The binder covers the exposed edge of a β-strand in a bacterial GIY-YIG domain-containing protein, along with parts of the surrounding helices. This surface offers backbone groups for strand pairing and a stretch of aromatic and aliphatic side chains, bordered by charged residues. All structures and binding effects described here are computed predictions, and none has been measured.

Target sequence: MFYIYVLESLKNDSLYIGWTTDLKKRLQEHNQGLNLSTKRHKPWKLIYYEACLNKKDAARREKWLKSTHGWRMFKARIREYVHEKSKDLNRNSTTG

Starting minibinder, 63 residues: DPDIDLRLLPEPADGDDNVVVVLYTRTRDDGSVVVYARVQPAYRPYLKEWAALMLELYEASRQ

In silico complex, binder last:
């Protein structure tokens, strides 16, 4: 499996997009400061991932997410679900 | 006894046939986590493993 993932910085809420074949190992590397692009704003949390069957599809998908258009569509989807679900999730969490 | 709330998404209009699964999280005000997922039907049996991986990595990043 080839994973395309999005990290959110716990330090400053910035986002990072990457791909890997091993999500667990890759996230550990980011949070250990082994990546120059991400060490400044560690620690990072995983907020999103996709899986593809082959490398070419994962690379194409990562490139699309990093584009201005793909990034806007991704953010709109995440905002739509958080905003639309916040009241319902609050009621569900209080039913206990 | 984790409070795993796994919710299936409808198929998105911008779906890519080569994307097998999409997963993301939301943290509620009480600290509990909801996992949103879309999965191709042929890969539905693996969805719980991918959701468990998402939660494992989310919890590890908080520590």
């Amino acid at each position: 499996m080839f994973y395309i993932y999005v990290l959110e910085s716990l330090k400053n809420d910035s986002l990072y997009i990457g791909w890997t074949t091993d999500l667990k190992k890759r996230l550990q590397e980011h949070n250990q400061g082994l990546n120059l692009s991400t060490k400044r704003h560690k620690p990072w949390k995983l907020i999103y991932y996709e899986a593809c069957l082959n490398k070419k599809d994962a690379a194409r998908r990562e490139k699309w997410l990093k584009s201005t258009h793909g990034w806007r569509m991704f953010k709109a989807r995440i905002r739509e679900y958080v905003h639309e679900k916040s009241k319902d999730l609050n009621r569900n969490s209080t039913t206990g | 006894d984790p409070d795993i709330d796994l919710r299936l998404l409808p198929e998105p209009a911008d779906g890519d046939d080569n994307v097998v699964v999409v997963l993301y999280t939301r943290t509620r005000d009480d600290g509990s986590v909801v996992v949103y997922a879309r999965v191709q039907p042929a890969y539905r049996p693996y969805l719980k493993e991918w959701a468990a991986l998402m939660l494992e990595l989310y919890e590890a990043s908080r520590q």

In the starting model, the binder's second strand runs alongside the target's edge strand. Binder V20 and V21 form backbone hydrogen bonds with target A51, binder L23 with target Y49, and binder T25 with target I47. The binder's helix lies next to this pairing and rests W50, M54 and L57 on a largely hydrophobic patch that includes target M1, L27, L46 and Y49. Salt bridges join binder D14 to target R77 and binder E56 to target K24. Each candidate is made from, and compared with, the parent sequence, meaning the best design up to that point.

Relative to the parent sequence, M54L seems to favor complex formation in the model. The methionine, in the binder's helix, lies against target L46, I47 and Y49. Leucine keeps the contacts with L46 and Y49, while elsewhere binder L9 loses its contact with target Y81. Added contact therefore does not explain the gain. Leucine is less flexible than methionine and suits a helix well, so it may fill this hydrophobic site at a lower cost in ordering. M54L is carried forward.

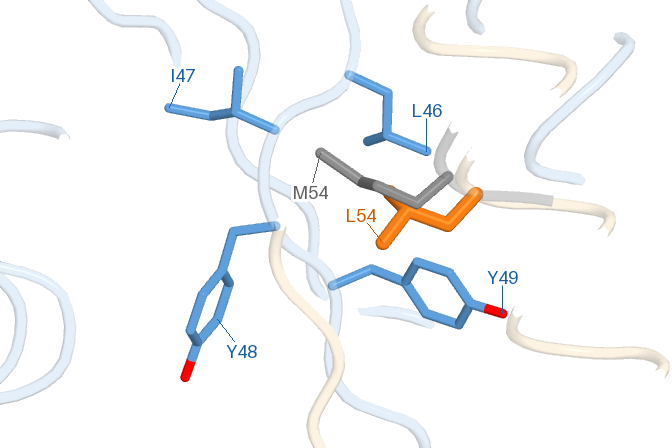
M54L beside target L46, I47, Y48 and Y49, with the old side chain in gray, the new one in orange and target residues in blue. The close-ups each come from a single predicted structure, whose polar contacts are dashed; a bond that most other predictions lack is treated as absent in the text.

The next candidate, N18T/V21T/D29F, is expected to weaken the complex greatly. In the parent sequence, loop residue N18 rests on target D57, strand residue V21 pairs with and packs against target A51, and loop residue D29 forms a salt bridge with target R91. The edited binder cannot be placed reliably on the target, so there are no new contacts to compare. A hydroxyl at a packed strand position or the loss of a charge pair could each be costly, but the three effects cannot be separated. The edits are dropped.

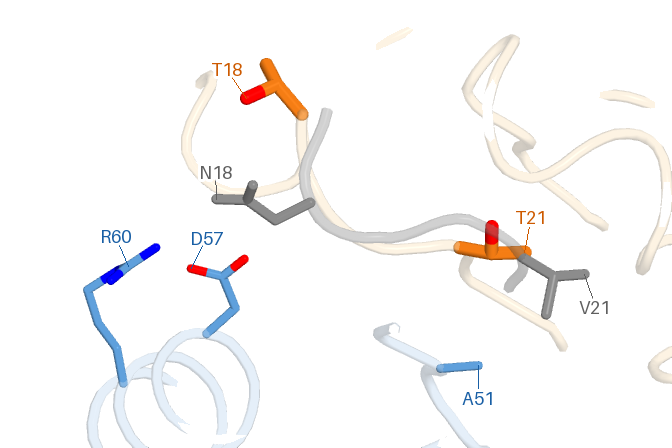
V21T and N18T, with target A51, D57 and R60.

As a variant of the parent sequence, R26E is predicted to be a far weaker binder. The arginine sits on the second strand and only grazes target Y81, yet with glutamate there the model finds no dependable binding arrangement. So light a contact hardly accounts for the loss. One possibility is that reversing the charge sets up repulsion with nearby target E80. R26 stays.

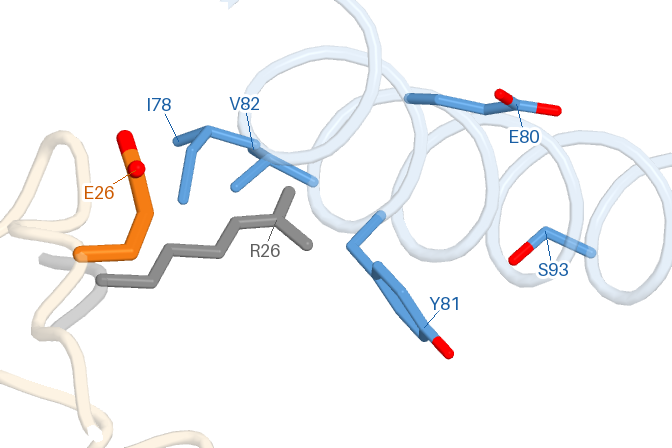
R26E, with target I78, E80, Y81 and V82.

N18E weakens predicted binding. The asparagine, in the loop leading into the second strand, lies against target D57. Glutamate reaches farther, touching target R61 and forming a salt bridge with target R60, but it also puts a negative charge next to D57. The bridge between binder D14 and target R77 disappears as well. The repulsion and the lost bridge plausibly outweigh the new pair, and N18 is retained.

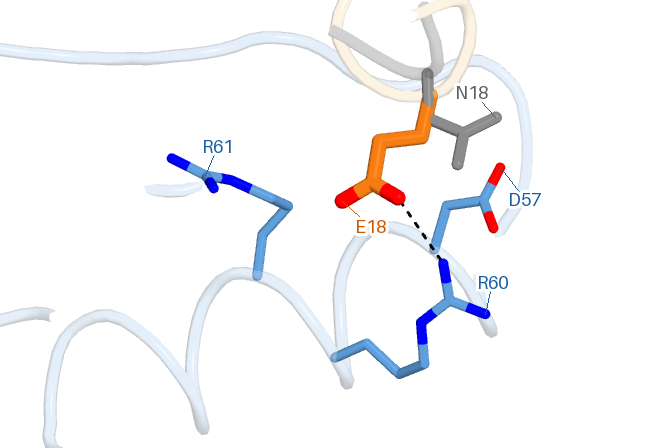
N18E, with target D57, R60 and R61.

For Y24F, the predicted outcome is a loss of affinity. The tyrosine projects from the second strand onto target Y48 and I78. Phenylalanine keeps both partners and adds target R77 and Y81, and binder L9 regains its contact with Y81. The contacts do not explain the result. The hydroxyl may suit a partly exposed site, although no specific hydrogen bond is seen for it. The parent sequence keeps Y24.

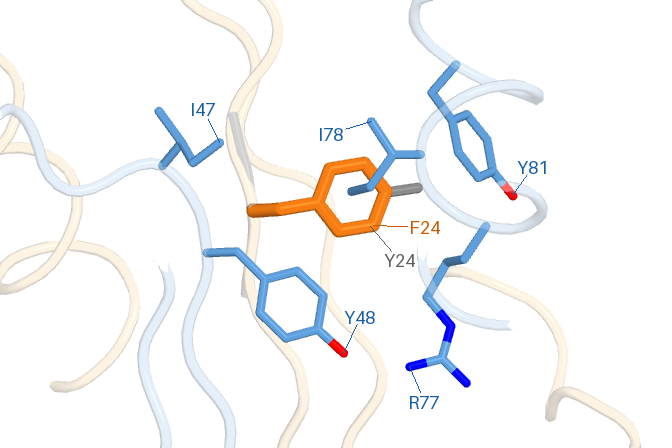
Y24F, with target Y48, R77, I78 and Y81.

Compared with the parent sequence, T25V appears to favor formation of the modelled complex. Both residues make the same backbone hydrogen bond from the second strand to target I47. Valine has nearly the shape of threonine, with a methyl in place of the hydroxyl, so it preserves the β-branching that strands prefer. The gain may come from a more nonpolar side chain beside the target's isoleucine, though no new contact confirms this. T25V joins the parent sequence.

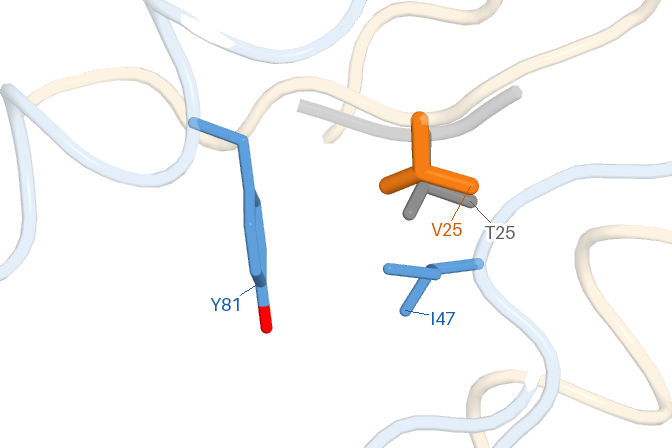
T25V, with target I47 and Y81.

The binder edit L23A is expected to weaken the complex. Leucine at this strand position both pairs with the backbone of target Y49 and packs against that residue, and alanine still does both. Around it, binder V21 gains contact with target Y49, binder V25 with target I47, and binder D16 forms a salt bridge with target R61, while binder L57 leaves target L27. A likely reading is that a methyl buries too little of the tyrosine, and that the neighboring adjustments do not make up the difference. The leucine stays.

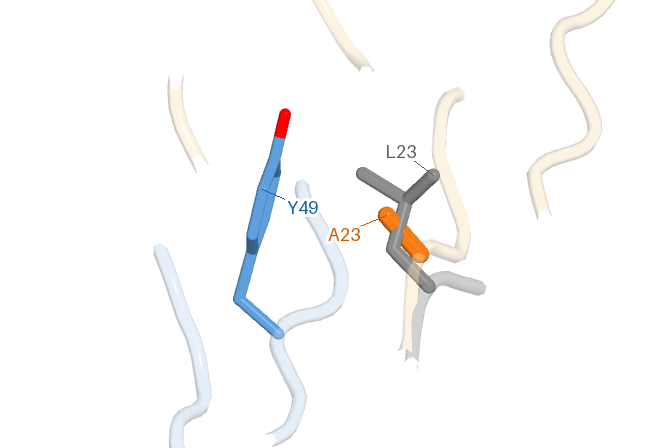
Binder L23A, with target Y49.

The candidate V20E/Y24W/S61Q is computed to be a much weaker binder than the parent sequence. Binder V20 normally contacts target M1, A51 and L53 and hydrogen bonds to the A51 backbone. Glutamate gives up all of this, touching target C52 instead and lying near the like charge of target D57. Farther along the strand, tryptophan keeps the tyrosine's contacts with target Y48 and I78 and adds R77. In the helix, glutamine settles against target L27 and K45, where serine made only glancing contacts. Binder V25 also gains target I47, and binder N18 loses target D57. Disrupted strand pairing at position 20 is the most suggestive change, but no edit is tested alone. None is kept.

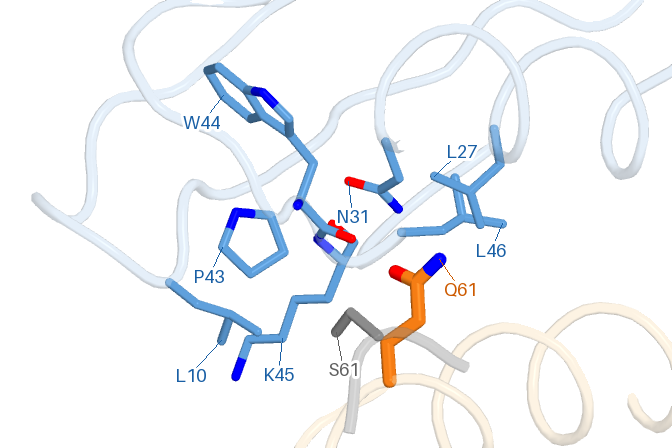
S61Q, with target L27, N31, W44 and K45 among the surrounding residues.

D3S has essentially no effect on predicted binding. The position lies in the binder's N-terminal loop, and neither aspartate nor serine makes a lasting contact with the target. A salt bridge appears between binder D14 and target R61, and binder V25 meets target I47, with no evident benefit. The parent sequence is unchanged.

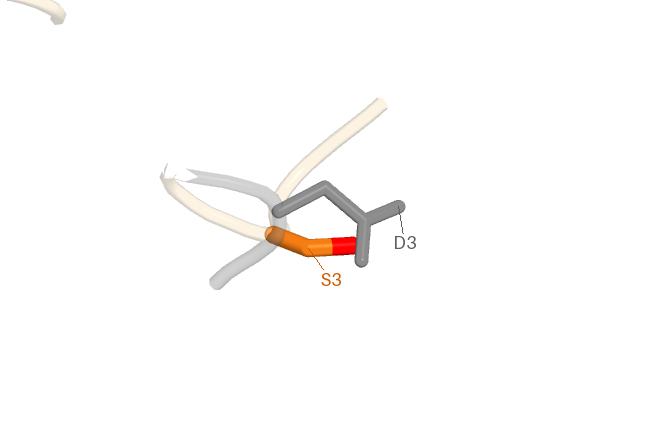
D3S, with no target residue close enough to be drawn.

For D3S/P10K/V33P, the prediction is a gain of affinity. Positions 3 and 10 are in loop regions and position 33 is in the third strand, and none holds a contact with the target before or after. What changes is binder D14, which gains a salt bridge with target R61 and packing against target W64, while also approaching the like charge of target E50. The edits may act indirectly, through loop shape or a less negative overall charge. Since D3S alone is neutral, P10K, V33P or some combination is probably needed, but their shares are unknown. All three edits are carried forward.

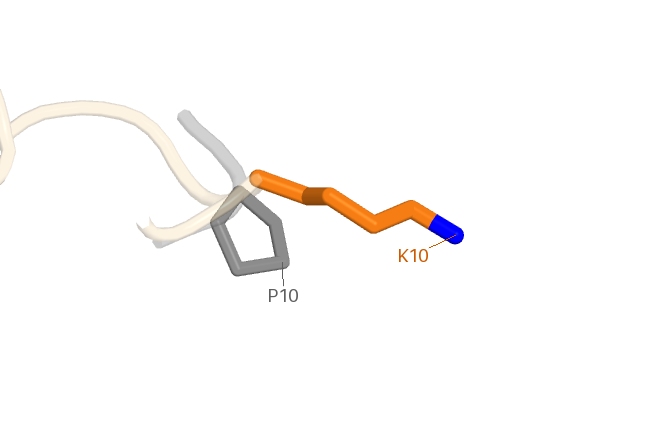
P10K, with no target residue near enough to appear.

Relative to this parent sequence, Y58F seems to leave modelled complex formation about the same. The tyrosine, in the helix, contacts target K45, I47 and Y81. Phenylalanine keeps K45 and I47 and lets go of Y81. This suggests that the ring does the useful work here and that the hydroxyl matters less than it does at binder position 24. With no advantage to the edit, Y58 remains.

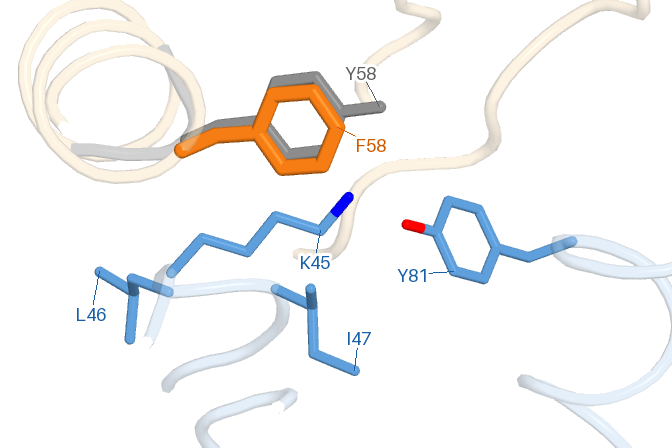
Y58F, with target K45, L46, I47 and Y81.

G15P is expected to leave the complex essentially unchanged. Neither residue at this loop position stays in touch with the target. Proline restricts the backbone far more than glycine does, and the loop apparently tolerates that. Binder D29 no longer lies near the like charge of target E84, but this brings no clear gain, and the edit is not adopted.

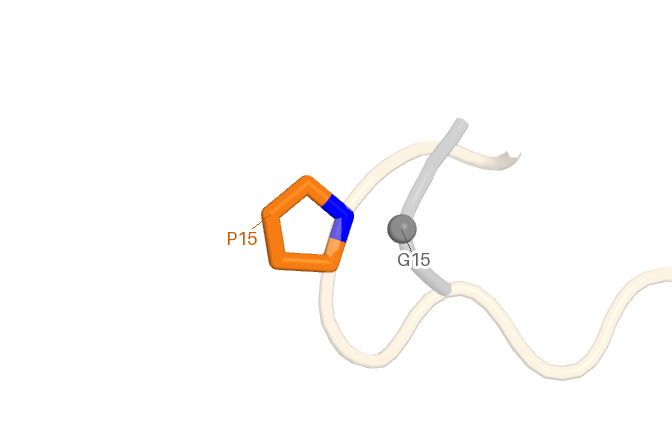
G15P, with no target residue within drawing range.

As a variant of the parent sequence, W50F is predicted to bind about equally well. Both aromatic residues pack from the helix against target M1, and both keep a backbone hydrogen bond to target Y49, which does not require the indole ring. Binder V20 gains contact with target A51, the bridge from binder D16 to target R60 is lost, and binder D29 moves clear of target E84. The smaller ring seems sufficient without being better, so W50 stays.

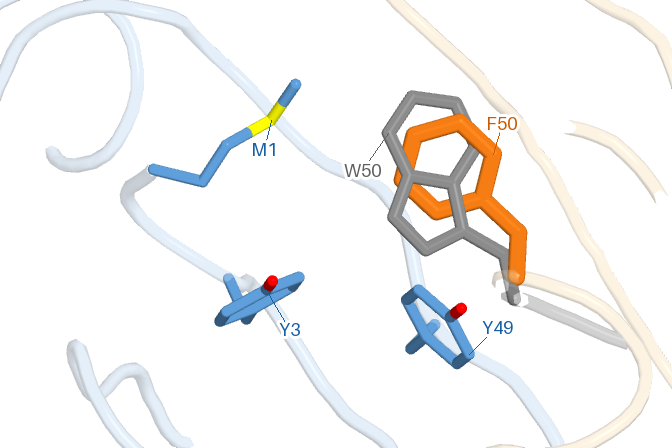
W50F, with target M1, Y3 and Y49.

R62N makes no appreciable difference to computed binding. The arginine, at the end of the helix, just brushes target L10, and asparagine has no persistent partner. Two like-charge pairings also vanish, binder D14 with target E50 and binder D29 with target E84. The position appears peripheral, and the parent sequence is left as it is.

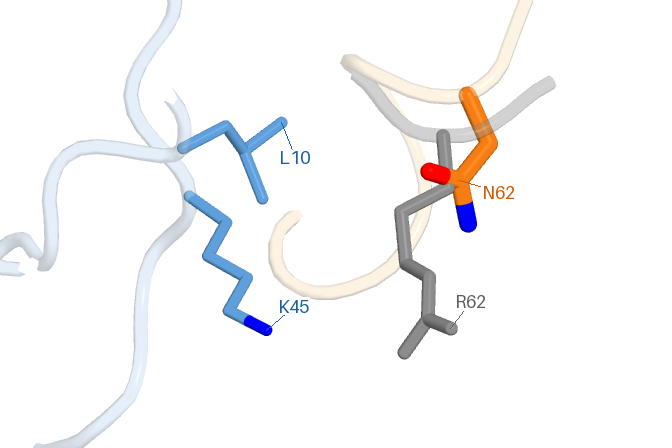
R62N, with target L10 and K45.

For the binder edit L23R, the predicted outcome is a large loss of affinity. The leucine's backbone hydrogen bond and packing with target Y49 both disappear, and the binder shifts on the target, leaving the arginine against the like charge of target R77. The preceding loop loses contacts too: binder D16 with target R60, binder N18 with target D57, and binder V19 with target R61. The site probably cannot bury a long charged side chain while keeping the strands paired. The edit is discarded.

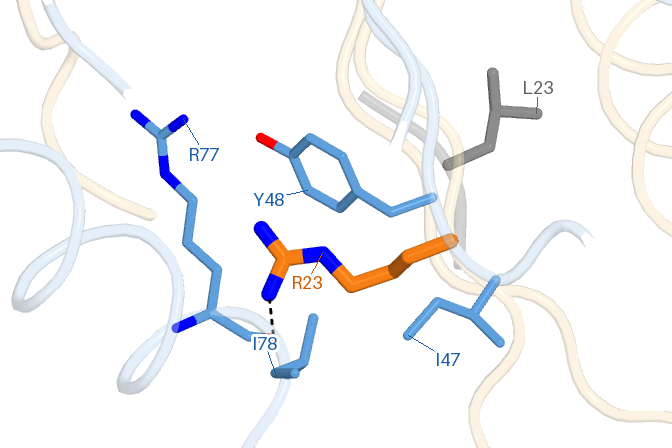
Binder L23R, with the old binder overlaid on the new pose, beside target I47, Y48, R77 and I78.

Against the parent sequence, V22I seems to leave predicted complex formation largely unaffected. The valine, in the middle of the pairing strand, lies against target Y48 and E50. Isoleucine keeps both and reaches target R77. The bridge from binder D16 to target R60 is lost, as are the like-charge pairings of binder D14 and D29. Either β-branched hydrophobic residue appears to fit, and V22 is retained.

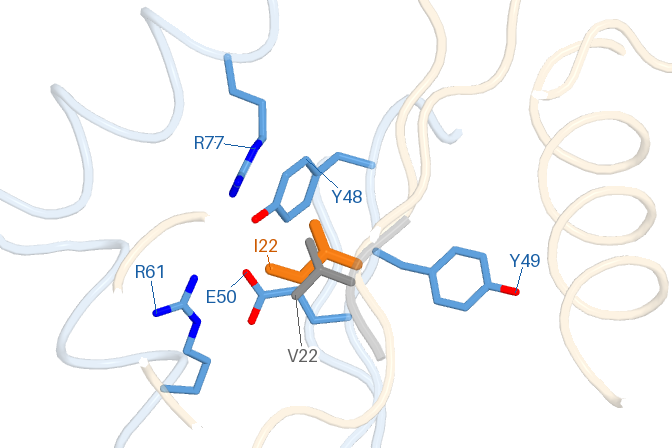
V22I, with target Y48, E50, R61 and R77.

V19W is expected to weaken the complex substantially. The valine sits just before the second strand, against target E50 and R61, and tryptophan touches the same residues. Nearby, however, binder D14 moves away from target W64 and E50, and binder D16 loses its bridge to target R60. New contacts from binder Y24, V25 and S61 to target Y81, I47 and K45, respectively, do not compensate. The bulky ring may crowd the loop out of position. The parent sequence keeps V19.

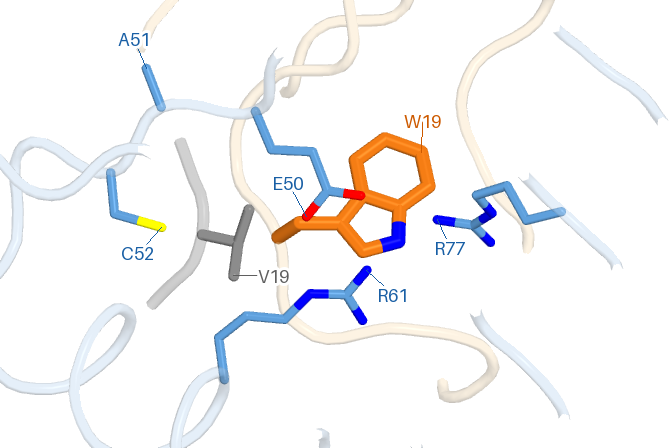
V19W, with target E50, A51, C52, R61 and R77.

The candidate D16T/L23K/R38Q is modelled as a far weaker binder than the parent sequence. Threonine at loop position 16 still touches target R61 but lacks the aspartate's bridge to target R60. Lysine at position 23 loses the pairing and packing with target Y49, lying instead against target Y48 and R77 and hydrogen bonding to the R77 backbone. On the third strand, R38Q removes a positive charge from beside R77 and leaves no stable contact. Binder N18 moves from target D57 to E50, and binder V19 trades target E50 and R61 for a backbone bond with A51, which suggests that the strand has slipped in register. The resemblance to L23R points toward the lysine, although this candidate does not isolate it. The edits are not kept.

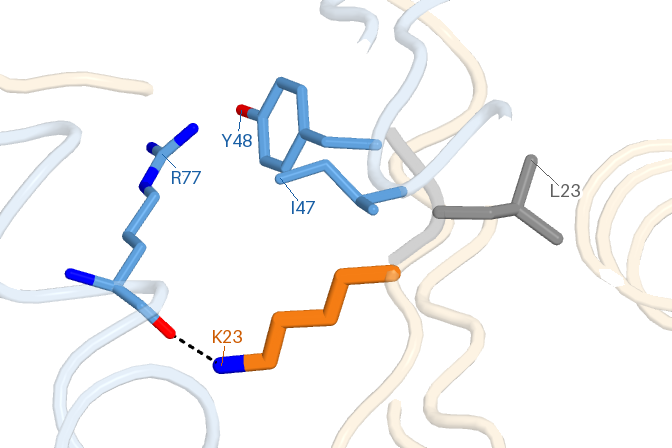
Binder L23K, with the old binder overlaid on the new pose, beside target I47, Y48 and R77.

The best design overall carries D3S/P10K/T25V/V33P/M54L. It is predicted to bind far better than the starting design, and its interface is modelled with confidence.

Final sequence: DPSIDLRLLKEPADGDDNVVVVLYVRTRDDGSPVVYARVQPAYRPYLKEWAALLLELYEASRQ

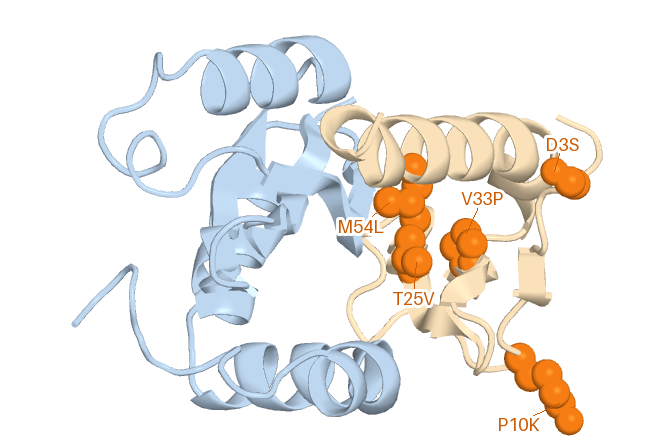
The whole final complex, with the target in pale blue, the binder in pale orange and the side chains that differ from the start as orange spheres.

The predictions favor a binder that pairs a hydrophobic strand, positions 20 to 25, with the backbone of target I47, Y49 and A51. Valine serves at binder positions 20 and 21, valine or isoleucine at 22, and valine is preferred to threonine at 25. Position 23 does best with the nonpolar bulk of leucine against target Y49, and position 24 with tyrosine over phenylalanine. In the binder's helix, the models favor leucine at 54 and accept either aromatic residue tested at 50 and 58. Binder L57 adds hydrophobic packing and binder E56 pairs with target K24, though neither is varied.

Around this core, the favored design sets acidic D14 and D16 against target R60, R61 and R77, keeps neutral N18 beside target D57, and pairs R26 with target E80. The predictions argue against a charge in the packed part of the strand, alanine at binder position 23, a bulky ring at 19, and glutamate at 18 or 26, where the target has acidic residues of its own. They also suggest that edits away from the interface can help, and that extra contacts alone are a poor guide to predicted affinity.